# Refining a nanobody against ribosomal protein uS15

The target is small ribosomal subunit protein uS15 from Cyanophyceae: MALLQERKLEIFSEYQKHPTDTGSSDVQVALLTERVNQLTTHLKLHPKDFSSRRSLLKIIGQRKRLLAYVRNQDRAHYKQLIQSLGVRG

The starting binder is a nanobody, numbered sequentially along its chain: QVQLVESGGGLVQPGGSLRLSCAASGSISSFALMGWYRQAPGEQRESVASMIGGSFARYADSVKGRFTISRDNAKNTVALQMNSLKPEDTAVYYCHAKGWRGDRVVDYWGQGTQVTVSS

In silico complex, binder last:
Amino acid sequence: MALLQERKLEIFSEYQKHPTDTGSSDVQVALLTERVNQLTTHLKLHPKDFSSRRSLLKIIGQRKRLLAYVRNQDRAHYKQLIQSLGVRG
Amino acid sequence: QVQLVESGGGLVQPGGSLRLSCAASGSISSFALMGWYRQAPGEQRESVASMIGGSFARYADSVKGRFTISRDNAKNTVALQMNSLKPEDTAVYYCHAKGWRGDRVVDYWGQGTQVTVSS
């Protein structure tokens, strides 16, 4: 608990001087989308890897919530983002 | 290992143009984001432009309309076309990429290339 808070502060203090750093909703959606693609490809080769399947479902839910946030802030921006990432509704 | 190599920096007169290029090499499948940062003497490093996925570009307000980022996913390259350059664009420009390495998110940085805009 103290370690997680300290690590978060270190990351933000060293790299969060720019709005496009690790905390950006757009960047987080992009990272989650890359991870969805990696896990989907992995699960085609390893369909009984239930740990990876659970992780995939969690990440899809997390990305859905972030995309809802992005959409509520700016619908045109949201449409450009999902088009660029190949995310379909 | 992943290496980012910049090229295309140099000296140019105000109003001129330069094209920066960055190639990524090493054991890489893809990056979620590639882009460019810059740092002028005595200033903090700032984001200039980034590209998420294949086509979603973001720009600092100070360069909108003058700079264009493009990305070639087949070659794992990113380029920055800089037009209408001003003295305040003088800085070291760094290539940046963000992606997964195993279960961790990692930022990768190039060594930087100098851009000088001077009469």

The site centers on the target's helices. The nanobody's CDR1 meets target A30, L31 and E34, while CDR2 lies against D26, V27 and the stretch from H77 to L85, hydrogen bonding to S84. CDR3 covers target L31 and reaches R35.

All structures and binding outcomes here are computed; none has been measured. Each step mutates the best design so far and is judged against it.

## Step 1: G54K/K98L

Predicted affinity for the G54K/K98L variant goes up. The pose shifts, and in CDR2, K54 adds a backbone-to-backbone hydrogen bond with target S84. In CDR3, L98 keeps the lysine's contact with target L31 but lets go of V27. Leucine plausibly suits this nonpolar patch better than a charged residue, though either mutation could be responsible. Both are carried forward.

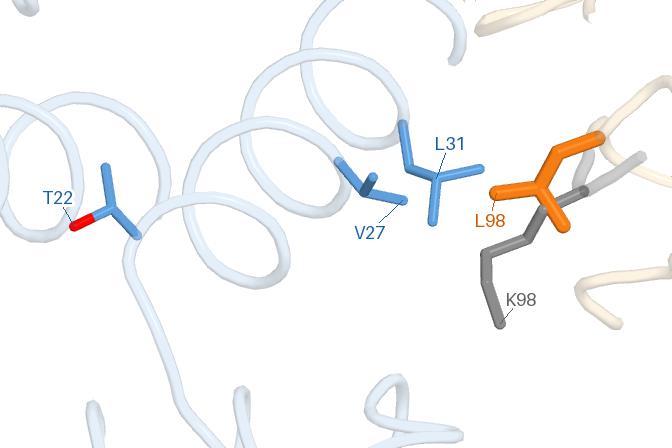
K98L near target T22, V27 and L31, with the old side chain gray, the new one orange and target residues blue. Each close-up shows one of several predicted models, with close polar atoms joined by dashes; the text counts only contacts that most of the models share.

## Step 2: S29Y/F56L

If S29Y/F56L is engineered into the binder, the target is expected to find it a tighter partner. Y29 in CDR1 makes no lasting contact. The smaller L56 in CDR2 gives up target D26 and Q80 but retains H77, L81 and the bond to S84. Binder L98 now reaches target I11, and W100 reaches Q38, so the benefit may come from the shifted pose. Both mutations stay.

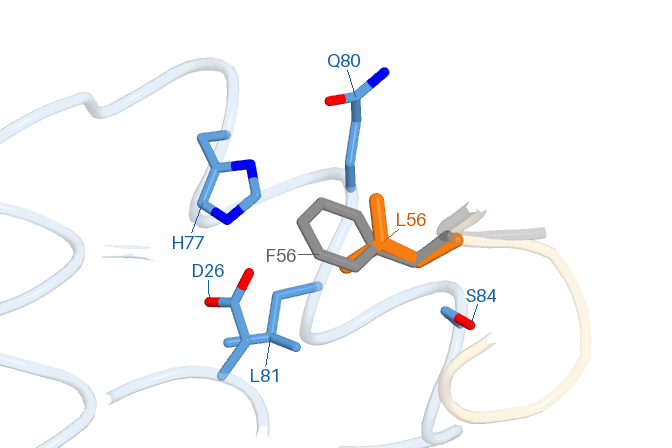
F56L near target D26, H77, Q80, L81 and S84, with the old binder laid onto the new pose.

## Step 3: G53K/R58K

With G53K/R58K in place, the binder is predicted to bind more loosely. In CDR2, K53 gains a salt bridge with target E34 and contact with L85, while K58 loses the arginine's packing on target P19. The pose moves, undoing the backbone pairing with target S84 and the I11 and Q38 contacts, which may outweigh the new bridge. The pair is dropped.

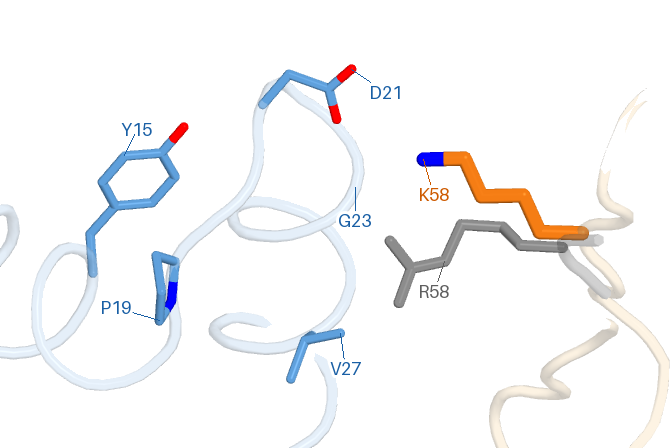
R58K near target Y15, P19, D21, G23 and V27.

## Step 4: L56F/R58Y

Predicted affinity for L56F/R58Y falls sharply. Both rings contact target D26, with Y58 hydrogen bonding to it, but position 56 loses target L81 and S84. Binder K54 also loses its backbone pairing with S84. Two neighboring aromatics may pull CDR2 out of position. Neither is kept.

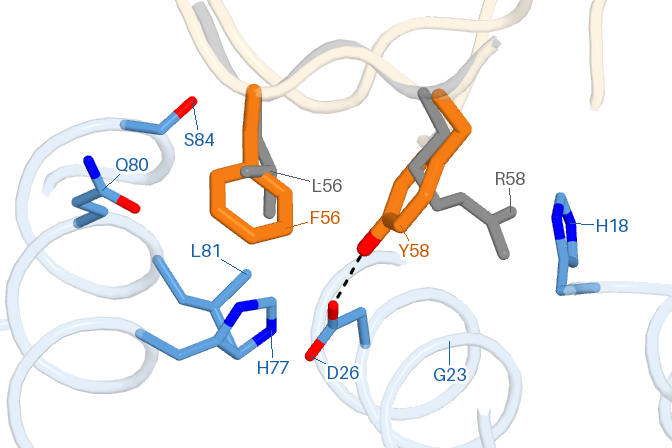
L56F/R58Y near target D26, H77, Q80, L81 and S84.

## Step 5: L33F/I52D

With L33F/I52D, the target is expected to find the binder a far looser partner, and no reliable pose emerges. Binder I52 normally nestles against target D26, V27 and L85. Aspartate would put a negative charge beside D26 and two hydrophobic residues, a likely penalty. Enlarging CDR1's L33, which only grazes the target, may also contribute. Both are discarded.

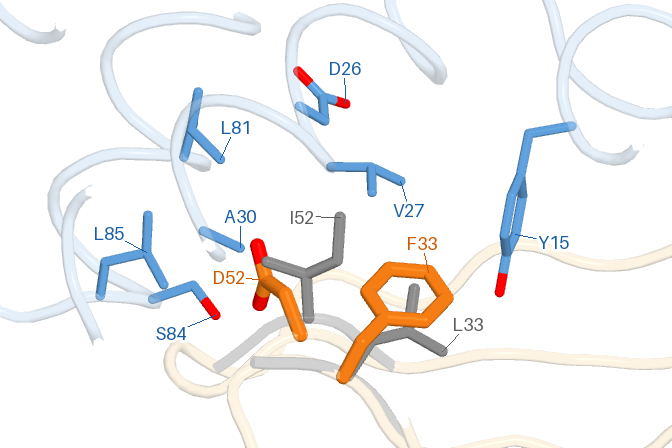
L33F/I52D laid onto the earlier pose, near target Y15, D26, V27 and L85.

## Step 6: L56F/W100L

Once it carries L56F/W100L, the binder is predicted to hold the target more loosely. F56 recovers target D26 and Q80. In CDR3, however, L100 loses target L3 and Q38 and, lacking tryptophan's ring NH, cannot hydrogen bond to the L31 backbone. Binder G102 also releases target R35. These losses are a plausible cause, and the pair is dropped.

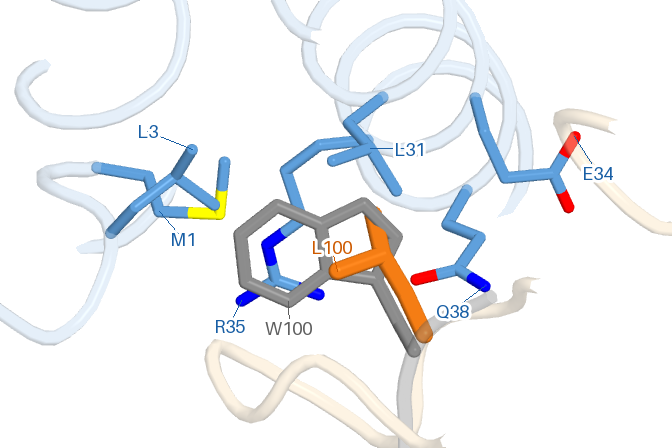
W100L near target L3, L31, E34, R35 and Q38.

## Step 7: S30R/K54M

Predicted affinity for S30R/K54M stays about the same. In CDR1, R30 replaces a hydrogen bond to target E34 with a salt bridge, while binder W100 loses its E34 contact. M54 preserves the backbone bonds to target S84, which evidently do not require lysine. The best design so far stands.

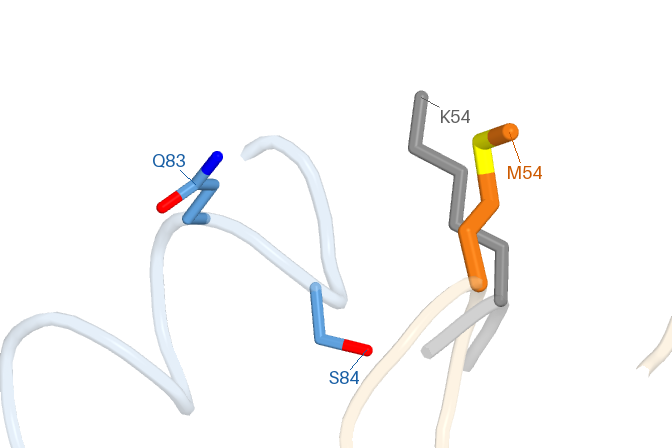
K54M beside target Q83 and S84.

## Step 8: I52Y/D103S

Engineering in I52Y/D103S gives the target a looser partner, by prediction. Y52 keeps target D26 and V27 but loses L85, perhaps because the ring fits poorly, and the pose shifts. In CDR3, S103 gives up the salt bridge to target R35. The two effects cannot be separated here, and neither mutation is retained.

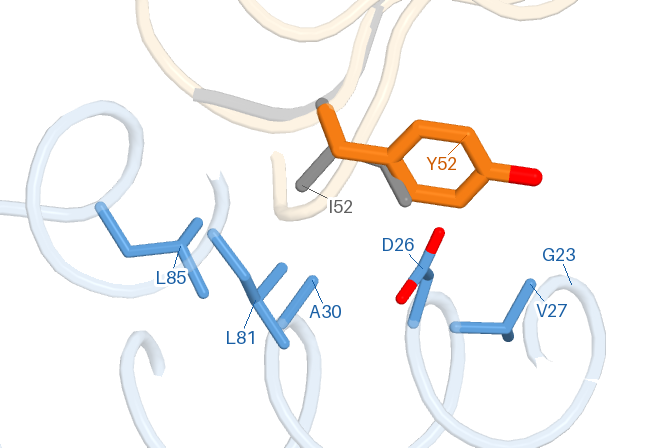
I52Y near target D26, V27, A30, L81 and L85.

## Step 9: K54H/W100D

With K54H/W100D, modelled binding is weaker. H54 keeps the bonds to target S84 and adds another. D100 makes backbone hydrogen bonds with target E34 and Q38 but abandons L3 and L31, and binder G102 again releases target R35. A small acid probably cannot replace tryptophan's broad nonpolar face. The pair is dropped.

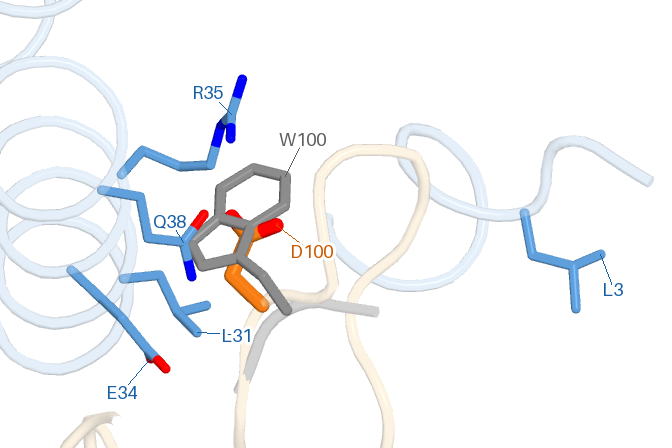
W100D near target L3, L31, E34, R35 and Q38.

## Step 10: K54Y/R58Y

Predicted affinity for K54Y/R58Y drops steeply. The binder takes a different pose, in which Y54 has no consistent contact and Y58 lies against target P47, K48 and F50. Losing position 54's hold on target S84 may be the cost, though R58Y has now appeared in two large declines. Both are discarded.

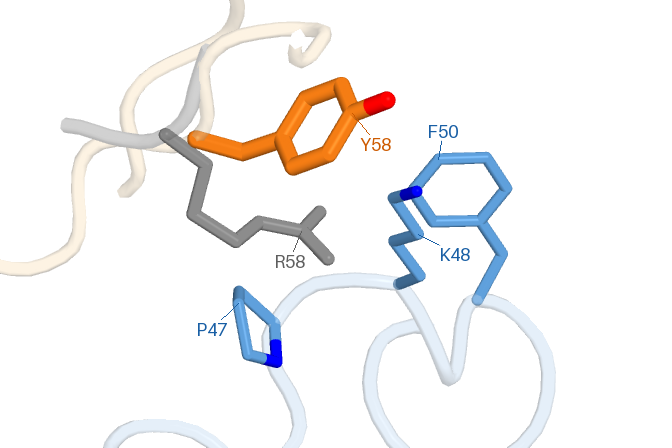
R58Y near target P47, K48 and F50, with the old binder laid onto the new pose.

## Step 11: S30G/D103V

If S30G/D103V is introduced, the target is expected to find the binder a tighter partner. G30 hydrogen bonds to target E34 through its backbone, replacing serine's bond. V103 forfeits the salt bridge and only brushes target R35, so that bridge appears dispensable. The contacts do not explain the gain. Both mutations are carried forward.

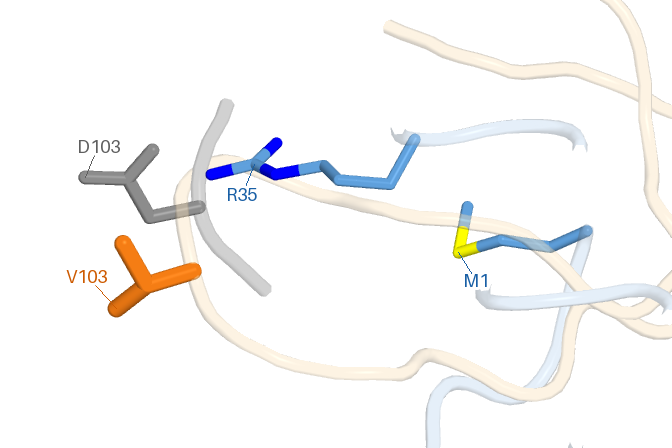
D103V near target M1 and R35.

## Step 12: G30P/V105P

With G30P/V105P, the binder is predicted to bind more loosely. P30 loses the bond to target E34. In CDR3, V105 pairs with the backbone of target R7 and contacts R7, L9 and L31; P105 keeps only L31. Proline has no backbone NH to donate, which could explain both lost bonds. Neither is kept.

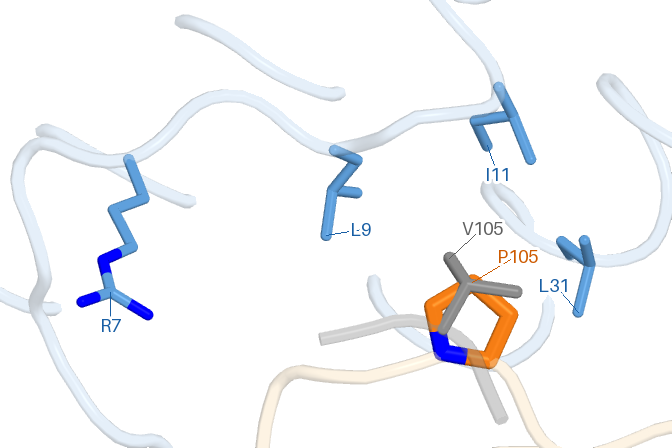
V105P near target R7, L9, I11 and L31.

## Step 13: Y29L/G99N

Predicted affinity for Y29L/G99N is far lower, and the complex cannot be modelled with confidence. In the best design so far, Y29 rests on target Q38, while G99 in CDR3 hardly meets target L31. Leucine may lack the ring's reach, or the loop may need glycine's flexibility. The pair is dropped.

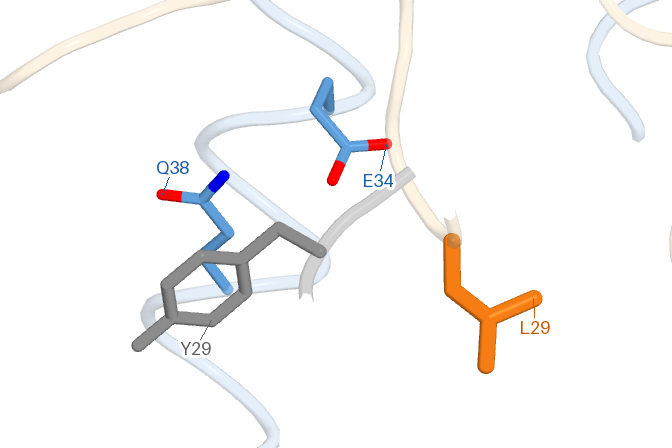
Y29L laid onto the earlier pose, near target E34 and Q38.

## Step 14: Y29N/A32L

Given Y29N/A32L, the target is expected to find the binder a much looser partner. N29 loses target Q38. The larger L32 leaves target A30 and L31 for T33, E34 and L85, and binder G30 loses its bond to E34. Added bulk may be displacing CDR1. Both are discarded.

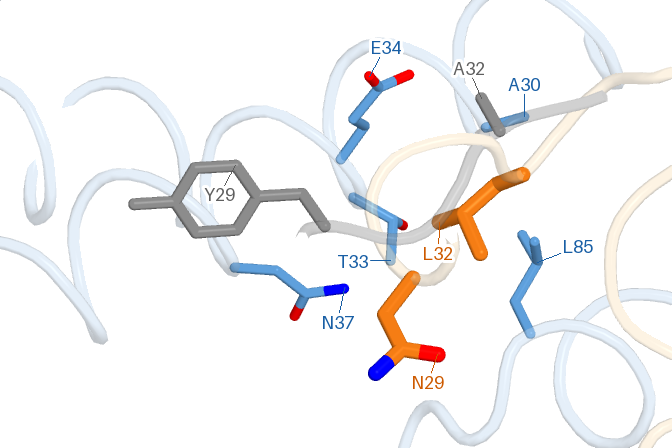
Y29N/A32L near target A30, T33, E34 and L85, with the old binder laid onto the new pose.

## Step 15: I52L/K54W

Once it carries I52L/K54W, the binder is predicted to bind far more loosely. L52 trades target L85 for A30, while W54 keeps the backbone bonds to S84. The shifted pose breaks the bond from binder G30 to target E34 but adds contacts elsewhere, so the size of the decline is unexplained. Neither mutation stays.

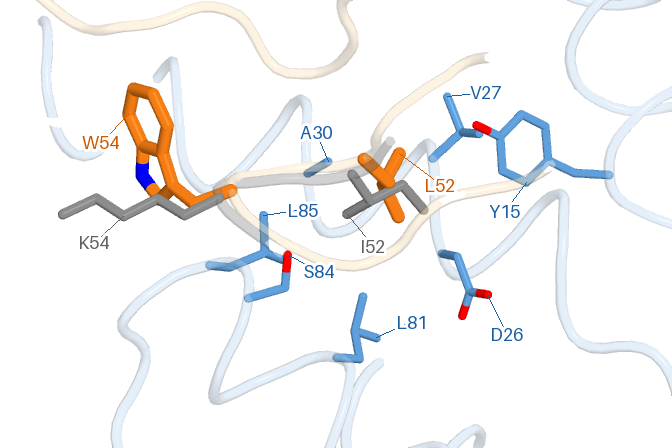
I52L/K54W near target D26, V27, A30, S84 and L85.

## Step 16: Y29D/L98F

Predicted affinity for Y29D/L98F goes down markedly. D29 loses target Q38 and sits near the like-charged E34. F98 adds target Y15 and V27, but the pose shifts and binder I52 leaves target L85. Repulsion or crowding could be responsible. The pair is dropped.

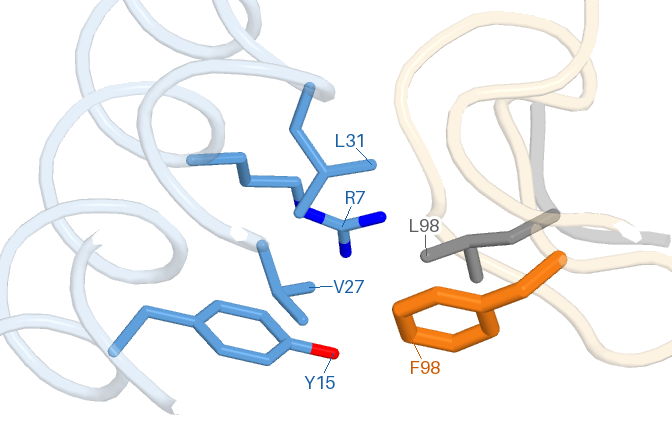
L98F near target R7, Y15, V27 and L31.

## Step 17: G102E/V106Y

With G102E/V106Y in CDR3, the target is expected to find the binder a far looser partner. E102 keeps the backbone bond to target R35 without forming a salt bridge. Y106 loses valine's packing on target L4 and E6, perhaps being too large for that spot, and binder G30 releases target E34 as the pose moves. Neither is kept.

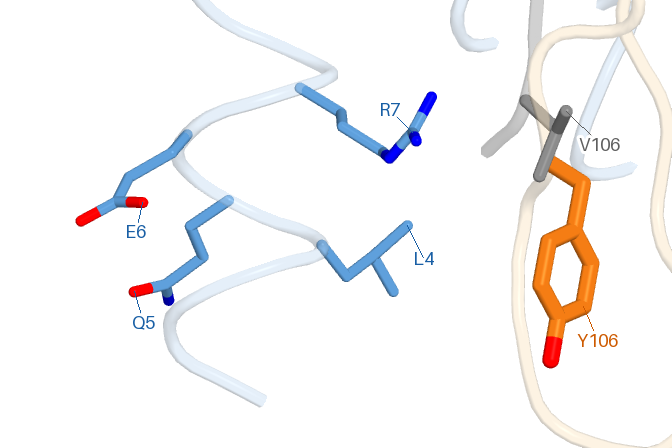
V106Y near target L4, Q5, E6 and R7.

## What the target wants from a binder

The best design overall comes from step 11 and carries S29Y/S30G/G54K/F56L/K98L/D103V. It has a confidently modelled interface and far better predicted binding than the start.

Its sequence is: QVQLVESGGGLVQPGGSLRLSCAASGSIYGFALMGWYRQAPGEQRESVASMIGKSLARYADSVKGRFTISRDNAKNTVALQMNSLKPEDTAVYYCHALGWRGVRVVDYWGQGTQVTVSS

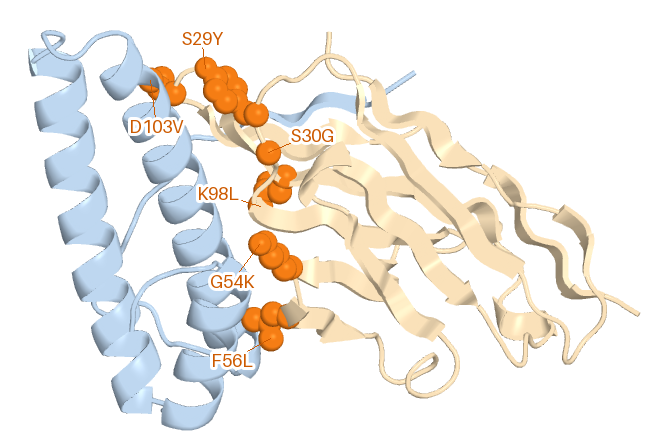
The final complex, with the target pale blue, the binder pale orange and the mutated side chains as orange spheres.

Because mutations come in pairs, individual preferences are inferences. Around target L31, the predictions favor a small A32, a medium nonpolar L98 and the broad W100, which also covers E34 and R35. Nearby, they favor Y29 against target Q38 and G30 bonding to E34.

In CDR2, they favor I52 against target V27 and L85, L56 against H77 and L81, and R58 near D26. Target S84 is held largely by the binder's backbone, with lysine or methionine tolerated at 54.

Along the target's N-terminal strand, they favor compact valines at binder positions 105 and 106. V105 and D107 pair with the backbone of target R7 and Q5, while salt bridges join binder R101 to target E6 and D107 to R7.

The predictions argue against proline where the backbone forms hydrogen bonds, acids at binder positions 29, 52 and 100, and extra bulk at 32, 98 or 106. An added salt bridge does not assure better predicted binding, especially when established contacts are lost.